Engineer: The site on this Bacillales DNA/RNA non-specific endonuclease mixes charged side chains, glutamines and small hydrophobic patches. How does a nanobody satisfy them all?

Target: MSIQPKQGYTYTTDHYGRIVKVEASDLKYGEVKRNQYAQSNSGKPDRLSKDDGGHLIASIFKGSGDIDNLVPMNSQINRSGGKWYQLEQEWLAALRKDPPETVSVSIESIRYEGDSMRPTLFKIKYKIGDRRVKKVSIENKSGG

Starting nanobody, numbered sequentially like the target: EVQLVESGGGLVQAGGSLRLSCVASGIDIDDYQMAWYRQPPGNERDWVATIFPYGTDYADSVKGRFTVSRDNAKNTLYLQMNSLEPEDTATYYCWDFESDIWGQGTLVTVSS

Structure prediction before any mutation:
């Protein structure tokens, strides 16, 4: 496994080069440029037809647009109303407070099946300000 | 043990209003991300609205007509539904994001 800091965020890969963990101990607010080619090609050939090239750390949190921050992500969980989207909206609301709350995020475990480059499960831990630590599991499928 | 109990559903004419309630136990809703979903007859559940500690979010189809809110003293989540349309006919469910627990649902029927 290797640890790669990017945009101040730490990424851990397994021996297949798949992202298995992301740490964003001080989540930032501010958008970076998207990479449409990287998003279209993330996780090929294991990407499904209804997948997005999903950011592990969204661009509005200064998540990198490069392939090392992208995984195939079911579009229902990633888009408006989906579990991944709603989690990001909670963090965004906290960062937009006056004064802003701090947000610490760890995508503690990104699970895969066999040698596939497509994640099956995301386990996320996060903390907003002085609130208790929250833990969430999201399956990489419609309904999460 | 998280438990969610919805109420307030019924029959209403198009253009009318209805307020749904979701009483929670086993969690302090002030600290939780909670949502309303609806299941139209013969269809999949659709997202309606979400409430966070620091904000709300709505599906485009209900924005401006529905308002999600909570009363922390009563540990109750509300959905105020105004300007109801026949396509709003569904069973409405309250959901806690962290526990992945659903209520039993409350039926809303909007007649034309």
């Amino acid at each position: 496994m290797s640890i790669q800091p990017k945009q101040g965020y730490t990424y851990t890969t397994d021996h297949y080069g798949r992202i298995v963990k992301v740490e964003a101990s001080d989540l930032k607010y501010g958008e970076v440029k998207r990479n449409q080619y990287a998003q279209s090609n993330s996780g090929k050939p294991d990407r499904l037809s209804k997948d997005d090239g999903g950011h592990l750390i969204a661009s509005i949190f200064k998540g990198s647009g490069d392939i090392d921050n992208l995984v195939p992500m079911n579009s229902q969980i990633n888009r408006s109303g989906g579990k991944w989207y709603q989690l990001e909206q909670e963090w965004l609301a906290a960062l937009r407070k006056d004064p802003p709350e701090t947000v610490s995020v760890s995508i503690e475990s990104i699970r895969y099946e066999g040698d596939s480059m497509r994640p099956t499960l995301f386990k996320i831990k996060y903390k907003i300000g002085d609130r208790r630590v929250k833990k969430v599991s999201i399956e990489n499928k419609s309904g999460g | 043990e998280v438990q969610l109990v919805e109420s307030g559903g019924g029959l209403v004419q198009a253009g009318g209003s209805l307020r749904l309630s979701c009483v929670a136990s086993g969690i302090d809703i002030d600290d939780y991300q909670m949502a309303w979903y609806r299941q139209p007859p013969g269809n999949e559940r659709d997202w309606v609205a979400t409430i966070f500690p620091y904000g709300t979010d709505y599906a485009d189809s209900v924005k401006g007509r529905f308002t999600v809110s909570r009363d922390n003293a009563k540990n109750t989540l509300y959905l105020q539904m105004n300007s109801l349309e026949p396509e709003d006919t569904a069973t409405y469910y309250c959901w806690d994001f962290e526990s992945d627990i659903w209520g039993q649902g409350t039926l809303v029927t909007v007649s034309s």

Analyst: It starts with CDR1 against a basic loop, CDR2 along a helix, and CDR3 reaching both helix and strand. All structures and binding outcomes here are computed, and none is backed by experiment.

Engineer: What does D31S/Y54F/F97L do?

Analyst: Predicted affinity falls sharply, and the mutant has no reliable placement. The changes remove D31's salt bridges to target R131, R132 and K134, take away the hydroxyl of Y54 in CDR2, and shrink F97 in CDR3. Lost charge pairing is a plausible cause, but the three effects can't be separated.

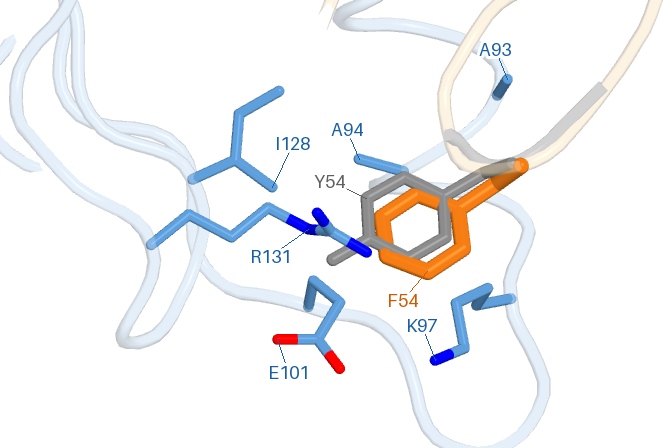
Y54F is overlaid on the starting pose near A93, A94 and R131, with the old side chain gray, the new one orange and target residues blue. Throughout, dashed lines are the polar contacts of just the one model drawn; the discussion ignores those that don't recur across predictions.

Engineer: And P53V, in CDR2?

Analyst: Predicted binding is improved, so this becomes the reference. Proline touches target E90 and R131, while valine keeps only R131. Binder F52 and D57 gain contacts with target Q86, and Y54 shifts its hydrogen bond from R131 to E101, although Q33 and Y37 lose their earlier partners. Removing proline's constraint may let the loop settle better.

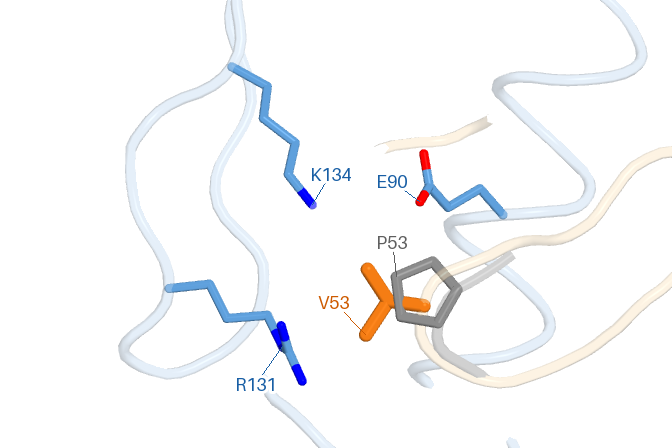
P53V is shown with target E90, R131 and K134.

Engineer: How about Y54M?

Analyst: It is expected to be a much weaker binder. Tyrosine lies against target A93, A94, K97, E101 and I128. Methionine loses A93, I128 and the hydrogen bond to E101, which suggests that a flexible chain cannot replace the broad, hydroxyl-tipped ring.

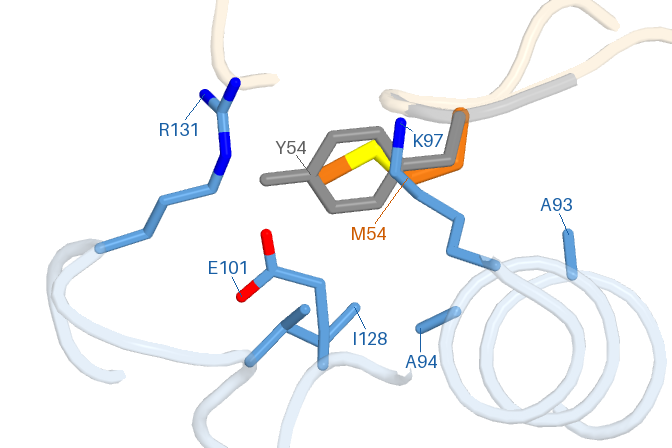
Y54M is shown among target A93, A94, K97, E101 and I128.

Engineer: What happens with F52L/V53P/Y54D?

Analyst: The mutant is far inferior by the score, and its pose is uncertain. It restores the proline and removes two CDR2 rings, including F52, which covers target Q86, Q89 and E90. Aspartate near target E101 could also be repelled.

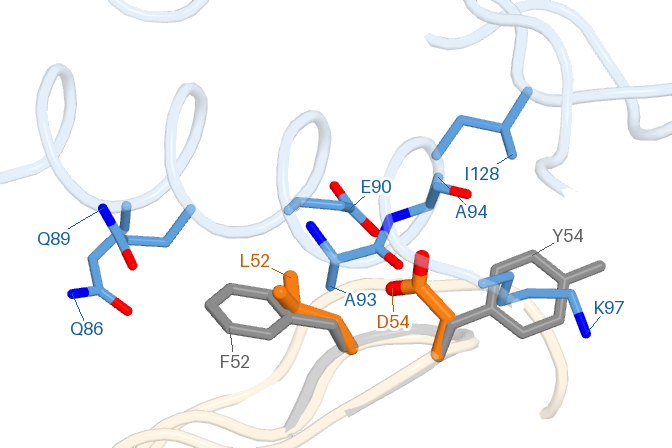
Y54D and F52L are overlaid on the reference pose near target Q86, E90 and A94.

Engineer: And F52R/F97M?

Analyst: Predicted binding is greatly reduced, with no dependable pose. Arginine might pair with target E90, but it sacrifices F52's flat face. Methionine replaces a ring that rests against target K83, L87, V136 and I138. Either change could be responsible.

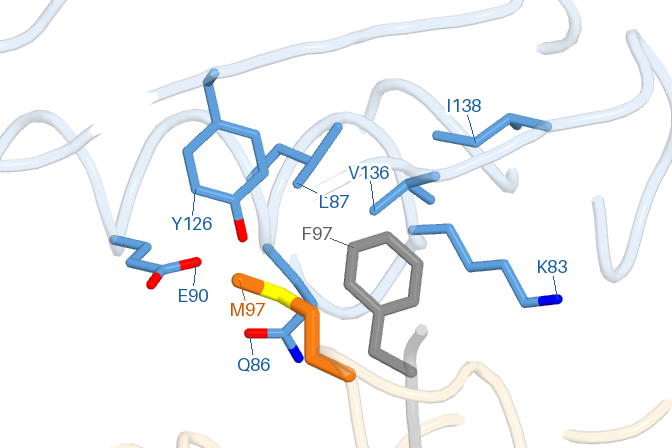
F97M is shown with target K83, L87, V136 and I138.

Engineer: What about Y54D/F97Q?

Analyst: Predicted affinity falls steeply, and the complex can't be modelled with confidence. Both changes put polar groups against largely nonpolar surfaces, probably costing hydrophobic burial at two places.

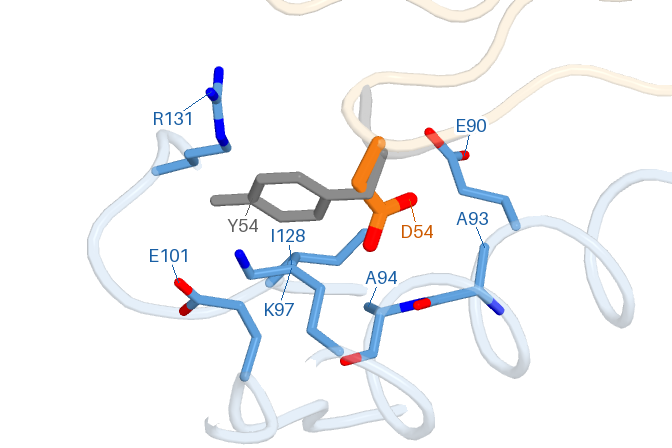
Y54D is overlaid on the reference pose near target A93, A94 and E101.

Engineer: How does Q33F/F52L/V53E fare?

Analyst: By the score it is far inferior, without a trustworthy pose. Position 33 in CDR1 can no longer hydrogen-bond to target E90, and F52 loses its ring. Glutamate at 53 could attract target R131 but also repel E90. No single cause stands out.

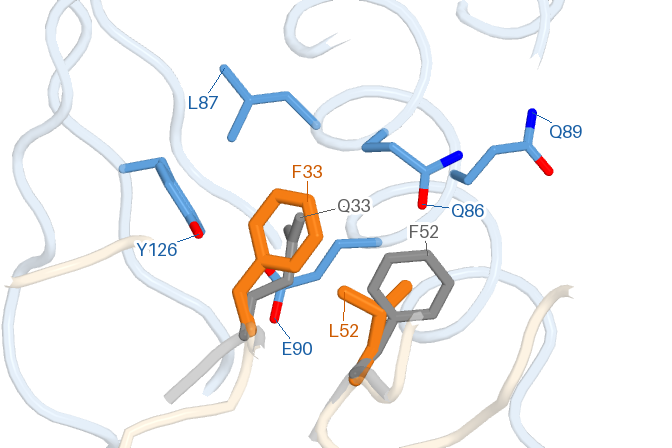
Q33F and F52L are overlaid on the reference pose near target Q86, L87 and E90.

Engineer: And D31W/Y32W, in CDR1?

Analyst: A much weaker binder is expected. W31 spreads over target Y126, I128 and the basic residues, but forfeits aspartate's salt bridges. W32 only grazes E90, whereas tyrosine lies against R132 and hydrogen-bonds to it. Binder D28 gains a salt bridge to R132, yet this patch seems to favor the original polar pairing over bulk.

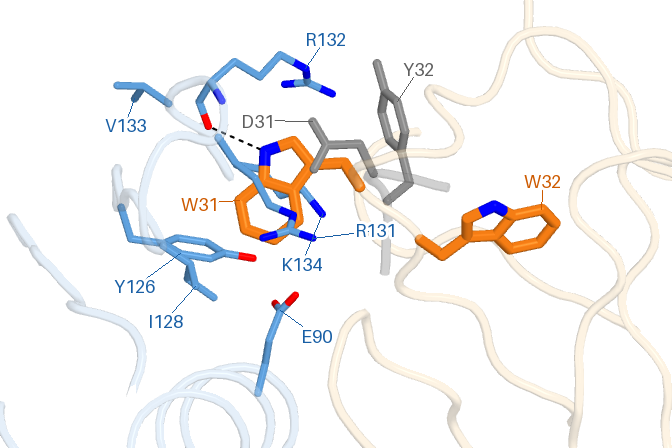
D31W and Y32W are shown with target E90, R131, R132 and K134.

Engineer: What does F97L do alone?

Analyst: Predicted binding is essentially unchanged, and the reference stays. Leucine keeps target K83, L87 and V136, losing I138, while binder E98 lets go of V136. The ring appears dispensable if a suitable nonpolar side chain replaces it.

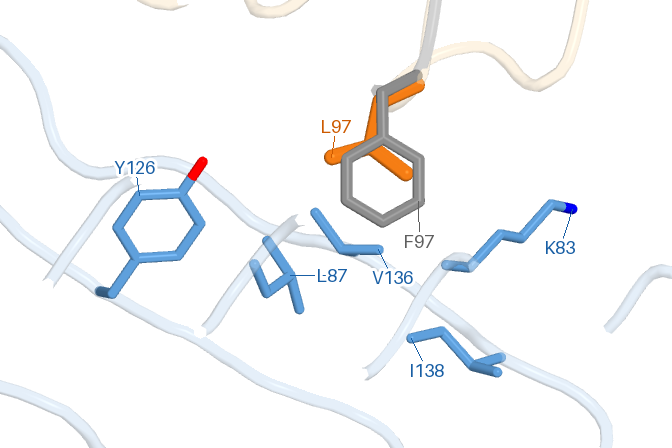
F97L is shown with target K83, L87, V136 and I138.

Engineer: And F97Y?

Analyst: Predicted affinity falls. Tyrosine adds a hydrogen bond to the backbone of target K83 but loses I138. Binder Q33 also loses its bond to E90, and F52 and D57 leave Q86. Since leucine gives up I138 harmlessly, those wider disturbances are the likelier cost.

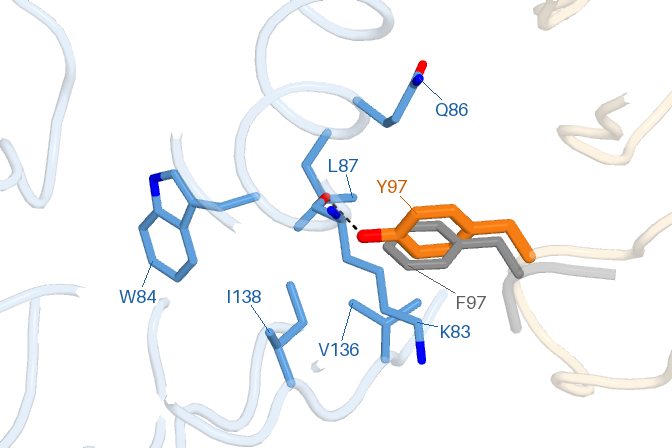
F97Y is shown with target K83, L87, V136 and I138.

Engineer: What about T50K, in CDR2?

Analyst: Predicted binding is severely reduced, and no convincing pose emerges. Threonine sits against target Q86 and hydrogen-bonds to it. A long, charged lysine may be hard to bury there.

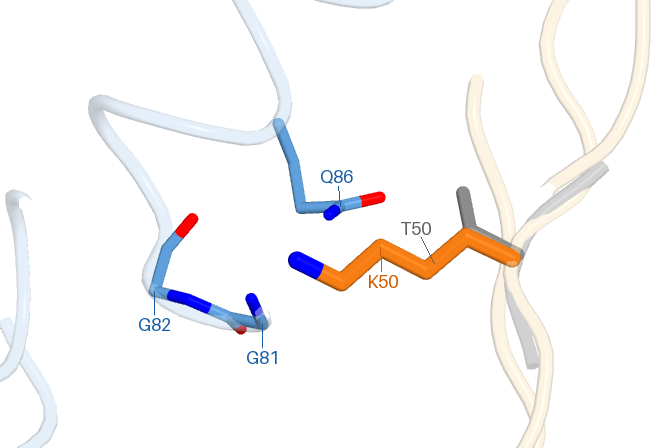
T50K is overlaid on the reference pose near target G81, G82 and Q86.

Engineer: And the uncharged T50Q?

Analyst: This mutant is far inferior by the score. Glutamine touches target Q86 without threonine's hydrogen bond, and binder W47, Y54 and F97 lose Q86, I128 and I138 respectively. Burying an unpaired amide could explain the penalty.

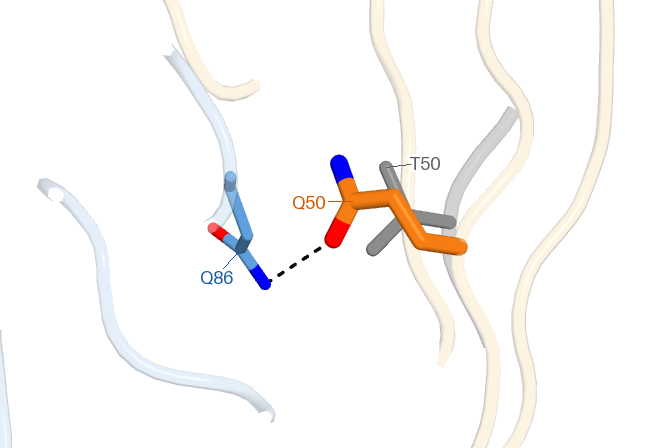
T50Q is shown beside target Q86.

Engineer: How does Y54S/D57A do?

Analyst: Predicted affinity falls a long way. Serine keeps the bond to target E101 but offers less surface and misses I128. Alanine, also in CDR2, loses aspartate's bond to Q86 and only brushes Q89. Binder D31 also loses its K134 salt bridge. A hydroxyl alone may not suffice at 54, though D57A confounds that reading.

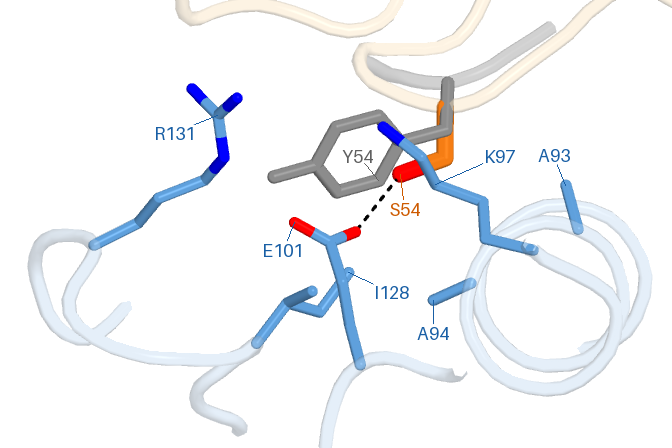
Y54S is shown among target A93, A94, K97, E101 and I128.

Engineer: What about T50L/D57L/F97L?

Analyst: It is expected to be a stronger binder and becomes the reference. Positions 50 and 57 trade their hydrogen bonds with target Q86 for nonpolar contact, L50 with Y85 and Q86, and L57 with Y85 and Q89. Binder Y37, in the framework, now hydrogen-bonds to Q86, and W95 in CDR3 leans on it. L97 keeps K83, L87 and V136. Because F97L alone is neutral, the gain probably involves one or both CDR2 leucines. Threonine's bond is apparently replaceable when the new side chain suits burial.

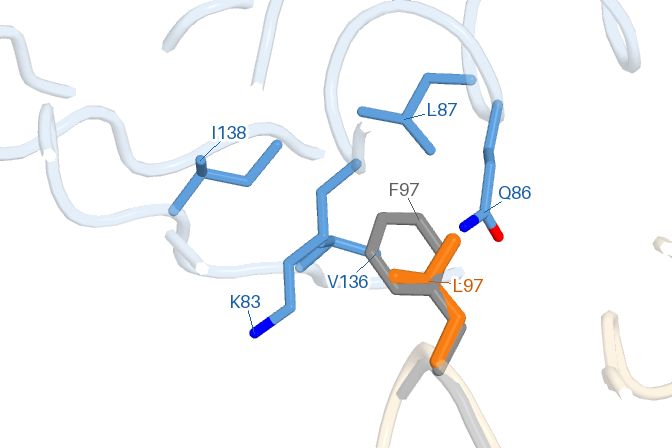
F97L is shown with target K83, Q86, L87 and V136.

Engineer: And I29V/Q33I?

Analyst: Predicted binding is improved, and both CDR1 changes carry forward. Neither residue at 29 makes lasting contact with the target. Q33 touches only E90 in the reference, whereas isoleucine also reaches Q86 and L87. That fuller fit is the visible explanation, but an indirect effect of I29V remains possible.

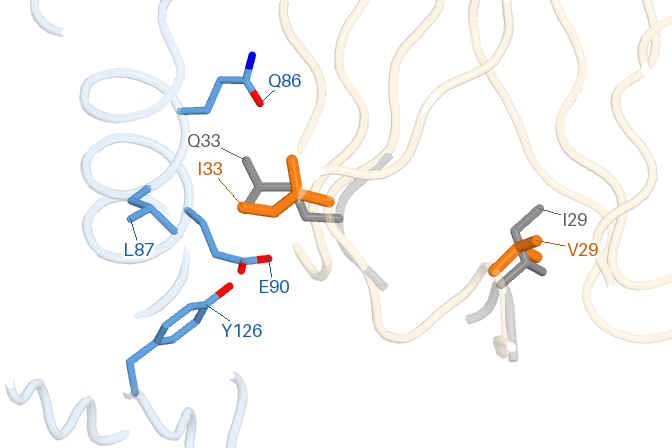
Q33I and I29V are shown with target Q86, L87, E90 and Y126.

Engineer: Which design is best overall?

Analyst: The one carrying I29V/Q33I/T50L/P53V/D57L/F97L. It is far superior to the start by the score, and its interface is modelled with confidence.

Final nanobody: EVQLVESGGGLVQAGGSLRLSCVASGIDVDDYIMAWYRQPPGNERDWVALIFVYGTLYADSVKGRFTVSRDNAKNTLYLQMNSLEPEDTATYYCWDLESDIWGQGTLVTVSS

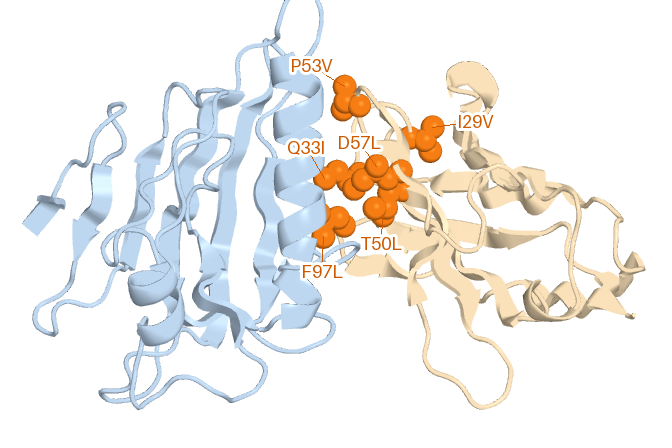
The final complex has the target in pale blue, the binder in pale orange and the changed side chains as orange spheres.

Engineer: So what does this target want from a binder?

Analyst: The predictions favor nonpolar cover for the helix and polar partners for the basic residues. Aliphatic side chains at binder 33, 50 and 57, together with F52, cover the target from Y85 to E90, while Y37 supplies a hydrogen bond to Q86. Position 53 favors valine over proline, 54 favors tyrosine, and 97 accepts leucine or phenylalanine. The best design keeps D31, Y32 and E98 against target R131, R132 and K134, and D100 paired with K83, although E98 and D100 are never varied.

The predictions argue against lysine or glutamine at 50, methionine at 54, tyrosine at 97, and tryptophans at 31 and 32 together. Replacing F52 or putting a small polar residue at 54 also looks risky, though that evidence comes only from combined changes.